# Mutational analysis of a minibinder against a ribonuclease P protein

The target was the ribonuclease P protein component from Candidatus Uhrbacteria.

Target sequence: MLTRPHRLTATKDIEKVWKRGHYFSTPVFGLKILRTGAPVSRFAVVAGLQVHKRAVKRNLAKRRIREALRKHIMSIAPGFDSVITARAPIVGKSYAEIEETLVWALHKVGLLI

Starting binder sequence: SDDDEASEELLASFLEPVDAFYWRMQQAQLQAEMAAAGGGKAKPLKPPSKEEIEEFERFMDEQFAIIRAMEA

Backbone model:
Amino acid sequence: MLTRPHRLTATKDIEKVWKRGHYFSTPVFGLKILRTGAPVSRFAVVAGLQVHKRAVKRNLAKRRIREALRKHIMSIAPGFDSVITARAPIVGKSYAEIEETLVWALHKVGLLI
Amino acid sequence: SDDDEASEELLASFLEPVDAFYWRMQQAQLQAEMAAAGGGKAKPLKPPSKEEIEEFERFMDEQFAIIRAMEA
Repeated sequence: MLTRPHRLTATKDIEKVWKRGHYFSTPVFGLKILRTGAPVSRFAVVAGLQVHKRAVKRNLAKRRIREALRKHIMSIAPGFDSVITARAPIVGKSYAEIEETLVWALHKVGLLI
Repeated sequence: SDDDEASEELLASFLEPVDAFYWRMQQAQLQAEMAAAGGGKAKPLKPPSKEEIEEFERFMDEQFAIIRAMEA
């Protein structure tokens, strides 16, 4: 689980990310990113029914993304709010593949220090 | 907590179609760029029309209004 300062939870803030942020896609999730200038970067991770019908599978996908974020959190630049939306292909991936995709995406969008 | 999980699932039900729409727009653009560059087989995805974009923007506004109302 991400620590509390890195959690993006307020609906108003999530709406700003969708309306004003920039979109980046991977085969296993979408990433919507908004530069906020705040001292900490925050993340919301979602997985809906399009990912899988069973909640255990959706929760696993969310946990794996959050664990990869936690592992790399000290390497992530501050000042961003991001929404990560899992997609169905994530269900067939290993944790290492998900982690690699996340790190690659963060690098491509300029969030890695 | 159970409240955090329920809120996340509600947000996912609203945000998953939003992500799908942006994904479709990006994939259609990438396929158009590949077709222009090489004339490949970039035919299966069609870009959304202006009407679809406007409808999607109204949908997004409505969904966030619903979520805000539930939080108040």

All structures and mutational effects were computed, and none was measured experimentally.

## 1. D19W and Q26E

The predicted binding outlook for D19W with Q26E was negative. In the template (the best design so far), binder D19 hydrogen-bonded to target Y23 and packed against Y23 and T85, while binder Q26 hydrogen-bonded to target S25. Both polar residues lay in helix 1, facing target strands. The candidate could not be placed reliably, leaving the two effects unresolved.

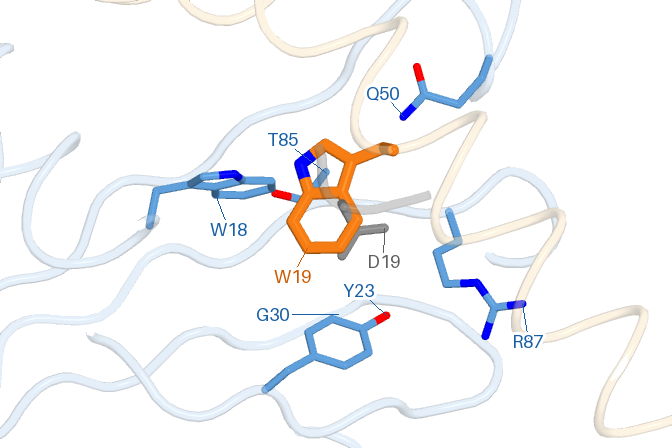
D19W near target Y23 and T85, with the old side chain gray, the new one orange and target residues blue. Throughout, dashed lines are the polar contacts of just the one model drawn; the text follows the consensus of the predictions, so the two can differ.

## 2. D3S and Y22H

The modelled grip of the D3S/Y22H candidate neither tightened nor loosened. Binder position 3 made no lasting contact in either form. Histidine at position 22 lost tyrosine's packing and backbone hydrogen bond with target W18, but stayed against target Y23 and K32 and gained a hydrogen bond to K32, perhaps in compensation. The template was retained.

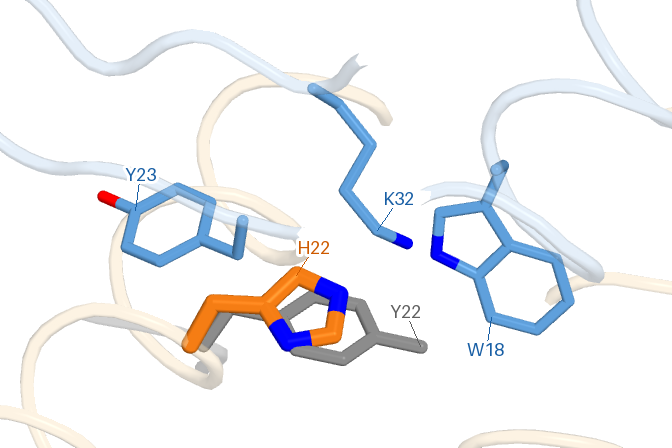
Y22H beside target W18, Y23 and K32.

## 3. D19W

With D19W alone, the binder was predicted to bind less tightly. Again, no reliable binding arrangement emerged. The bulky indole probably could not fit where the small aspartate had met target Y23 and T85. This mutation was therefore harmful even without Q26E.

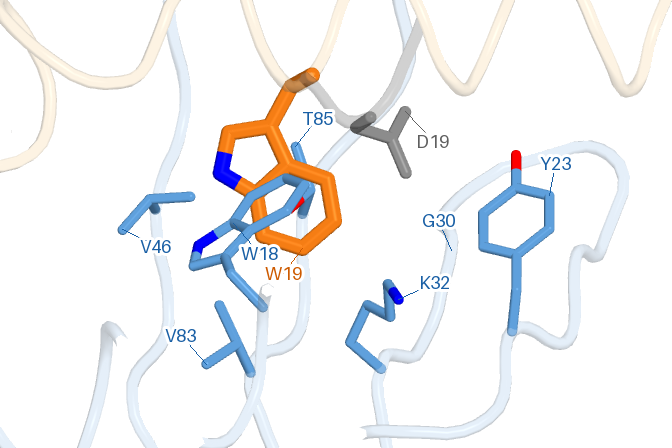
D19W among target W18, Y23, V46 and T85.

## 4. E8Q and Y22H

For E8Q with Y22H, the computed outlook was likely negative. Binder E8 had formed salt bridges with target K62 and R66, which neutral glutamine cannot make. Because Y22H had been tolerated in candidate 2, the lost charge was the likelier cause, although E8Q was not isolated and the complex was too uncertain to interpret.

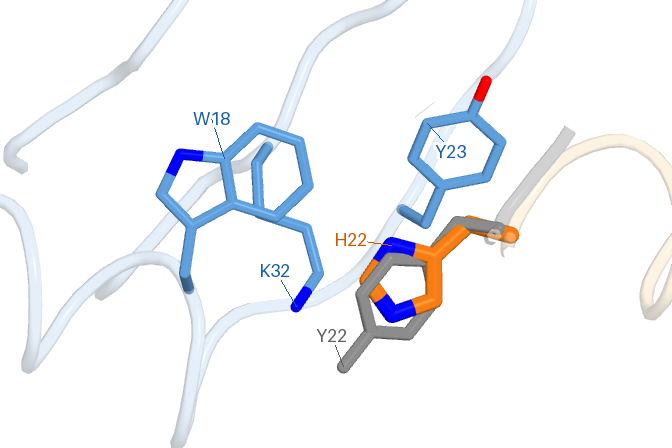
Y22H with target W18, Y23 and K32.

## 5. W23E

The predicted grip of the W23E candidate was essentially unchanged. Glutamate lay against target R87 as tryptophan had, without forming a salt bridge, and binder Q26 lost a hydrogen bond to target S25. The large ring thus seemed dispensable, but the acid brought no advantage and was not adopted.

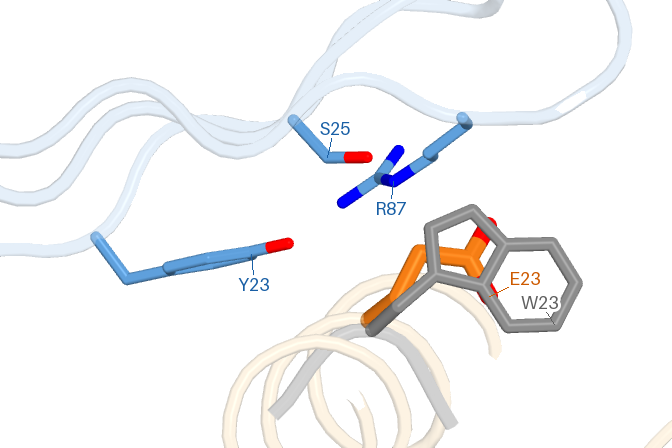
W23E near target Y23, S25 and R87.

## 6. Y22F and E71Q

With Y22F and E71Q, the binder appeared in the model to bind about as tightly. Phenylalanine preserved packing against target W18, Y23 and K32 without the hydroxyl's bond to the W18 backbone. In helix 2, Q71 kept the hydrogen bond to target T11, although binder E16 lost its bond to the target V51 backbone. Neither the hydroxyl nor the charge seemed essential, and the template stood.

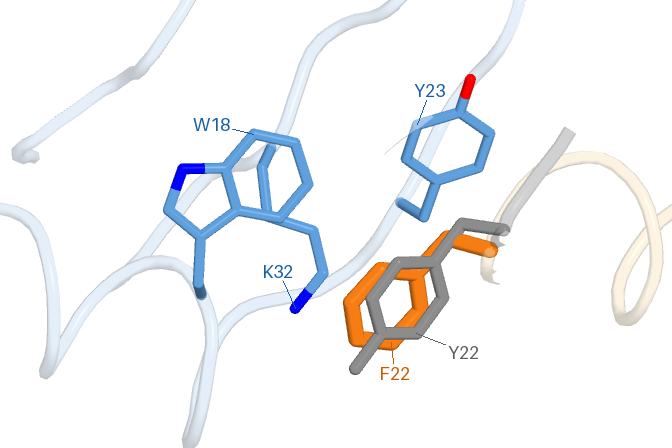
Y22F alongside target W18, Y23 and K32.

## 7. D19G and Y22K

D19G with Y22K had an unfavorable predicted outlook. Glycine removed the side chain that bonded to target Y23 and may have weakened the helix. Lysine replaced an aromatic ring with a positive charge near target K32. Either change could have been responsible, and no dependable model of the complex was obtained.

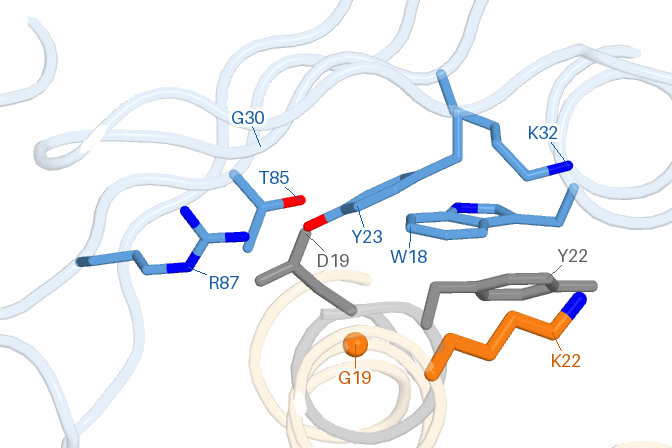
Y22K and D19G, laid onto the template's pose, near target W18, Y23, K32 and T85.

## 8. W23H and Q26F

The computed grip of the W23H/Q26F candidate tightened greatly. Binder H23 kept the contact with target R87, added packing against target Y23 and hydrogen-bonded to S25. Binder F26 gave up glutamine's bonds to S25 but spread across target Y23, F24 and S25. Elsewhere, binder M60 reached target K19, while binder E16 lost its bond to target V51.

The pair seemed to divide the work, with histidine satisfying the serine and phenylalanine covering the aromatic strand. Neither was tested alone, and both entered the template.

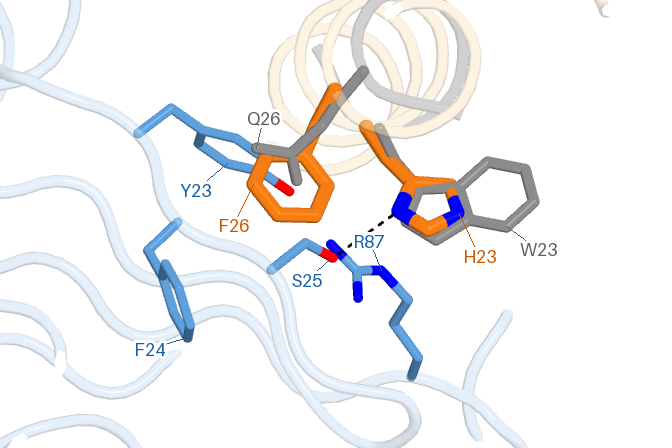
Q26F and W23H with target Y23, F24, S25 and R87.

## 9. E9D and F26G

With E9D and F26G, the binder was expected to bind far less tightly. The shorter D9 lost the salt bridge to target R58 and only grazed K62. G26 no longer engaged target Y23, F24 or S25, and binder H23 also lost its packing on target Y23. Loss of the aromatic cover plausibly mattered, but could not be separated from E9D.

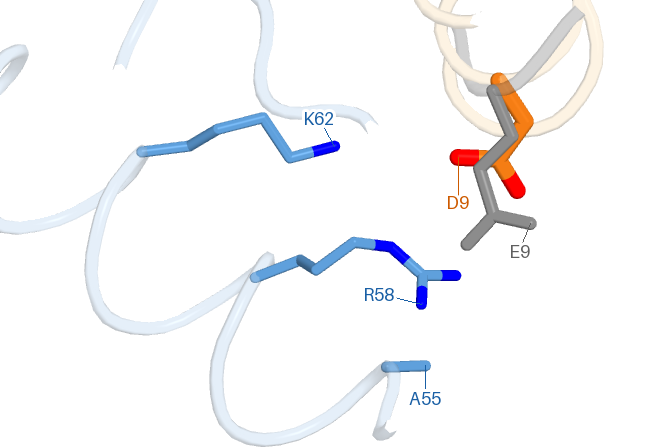
E9D near target A55, R58 and K62.

## 10. P17R

The predicted outlook for P17R was positive. Neither residue steadily contacted the target, suggesting an indirect effect: removing proline may have regularized helix 1. Binder L15 gained packing against target I14 and V46, and the binder D19 backbone gained a hydrogen bond to target Y23. Binder E8 lost its salt bridge to target R66, and binder M60 its packing on target W18 and K19. P17R was carried forward.

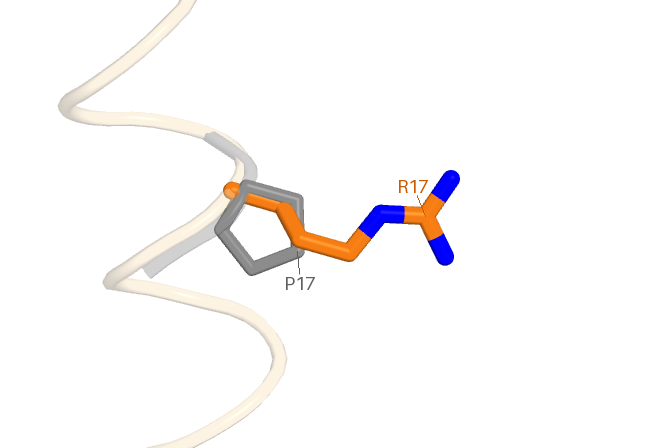
P17R, with no target residue close enough to be drawn.

## 11. L15I and F26M

The modelled grip of the L15I/F26M candidate loosened. Binder I15 still met target W18 and V46 but no longer reached I14. M26 touched the same target residues as phenylalanine, namely Y23, F24 and S25. Altered branching or loss of the flat ring could have worsened the fit, despite the conserved hydrophobicity.

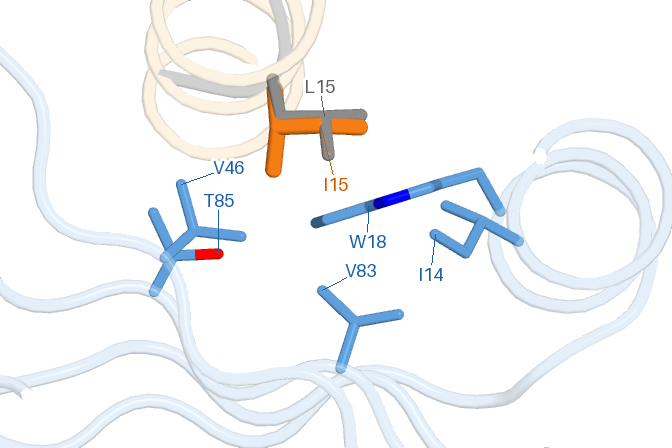
L15I among target I14, W18 and V46.

## 12. D19Q

With D19Q, the binder was predicted to bind less tightly. In this template, D19 also formed a salt bridge with target R87. Glutamine kept side-chain contacts with target Y23 and T85 and added bonds to the G30 and T85 backbone, but lost the bridge and the bond from its own backbone to Y23. Binder H23 also left target R87. The new bonds apparently could not replace the compact charged group.

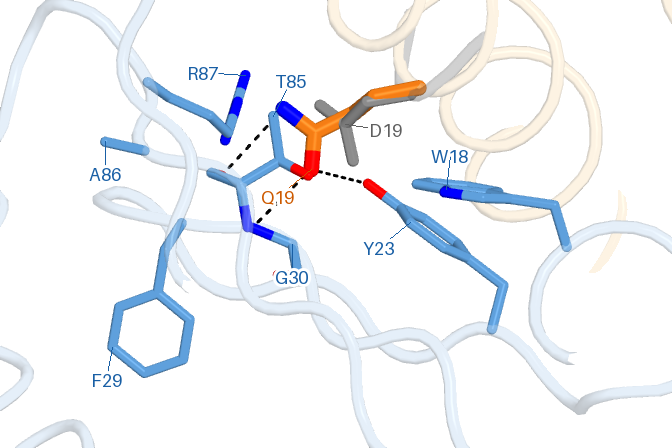
D19Q near target Y23, G30, T85 and R87.

## 13. E16K

The computed outlook for E16K was strongly negative. Binder E16 had hydrogen-bonded to the backbone of target loop residues G48, L49 and Q50, whereas lysine merely rested against Q50. Binder L15 also lost target I14, and the binder D19 backbone lost target Y23. The loop probably offered amide NH groups, which suit a carboxylate but cannot pair with lysine's amine.

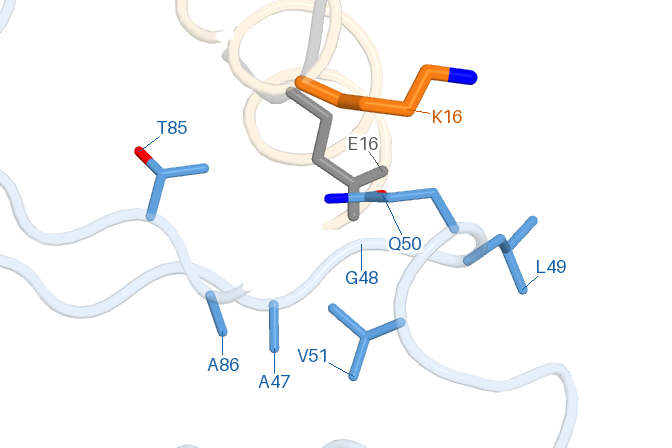
E16K beside the target loop from A47 to V51.

## 14. D19S

The predicted grip of the D19S candidate weakened. Serine packed against target W18 and T85 but lost the bonds to Y23 and R87. Binder H23 again left target R87, although binder E16 regained its bond to target V51. Like the other replacements at this position, serine lacked the carboxylate, so small size alone seemed insufficient.

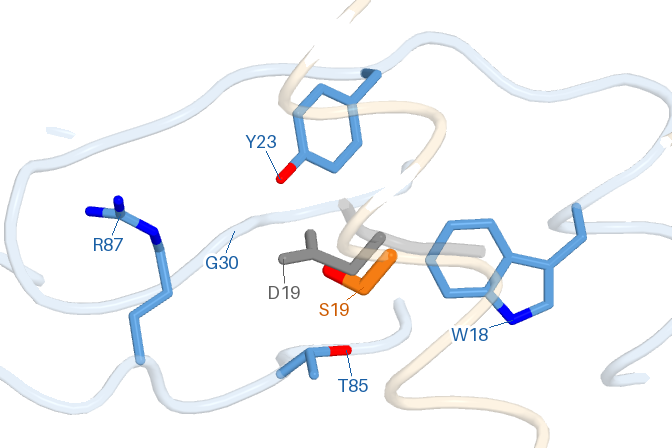
D19S near target W18, Y23, T85 and R87.

## 15. A12I and Q27M

With A12I and Q27M, the binder appeared in the model to bind more tightly. Binder A12 had only brushed target V46, and isoleucine extended this faint contact to A47 and G48. Position 27 had no persistent contact before or after. These small differences did not clearly explain the gain, and both mutations were adopted together.

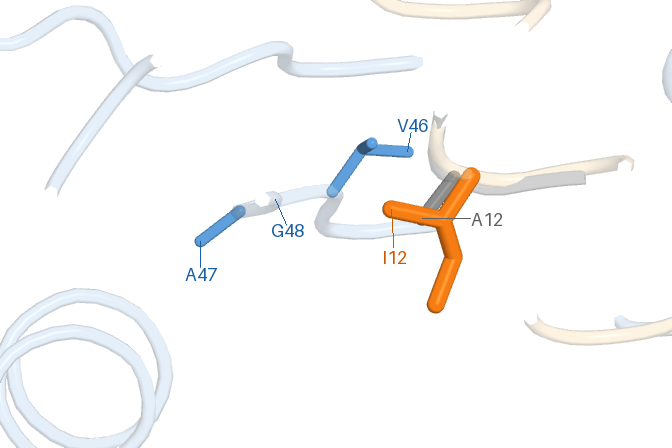
A12I beside target V46, A47 and G48.

## 16. E71P

For E71P, the predicted outlook was negative. Proline abolished the hydrogen bond to target T11 and may have disturbed the end of helix 2. Glutamine had preserved this bond in candidate 6, suggesting that a polar partner mattered more than charge. The template was retained.

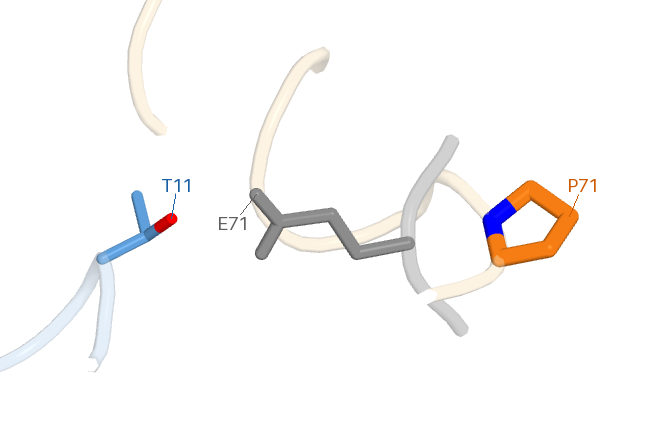
E71P near target T11.

## Final design and target preferences

Candidate 15 was the best overall, carrying A12I, P17R, W23H, Q26F and Q27M. It was predicted to bind far better than the starting design, with a confidently modelled interface.

Final binder sequence: SDDDEASEELLISFLERVDAFYHRMFMAQLQAEMAAAGGGKAKPLKPPSKEEIEEFERFMDEQFAIIRAMEA

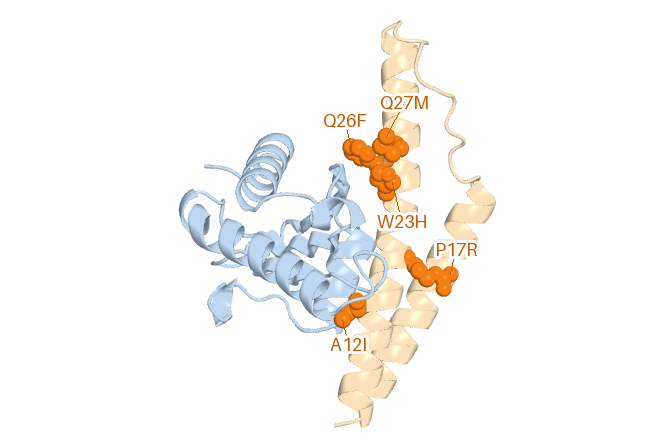
The final complex, with the target pale blue, the binder pale orange and side chains differing from the start as orange spheres.

The predictions favored a hydrophobic face around target W18, supplied by binder L15, V18, Y22, M60 and F64, with a ring preferred at position 22. They also favored two acids on the binder: E16 for the backbone of the target G48–Q50 loop, and D19 for target Y23 and R87. Binder H23 and F26 together suited the target Y23–S25 strand. On helix 2, a polar residue at position 71 suited target T11, while binder D61 and R68, never varied, paired with target K19 and E15, respectively.

The predictions argued against reversing the charge at binder position 16, replacing D19, or placing proline at position 17 or 71. Less directly, since these mutations came in pairs, they discouraged altering L15 or removing the ring of F26.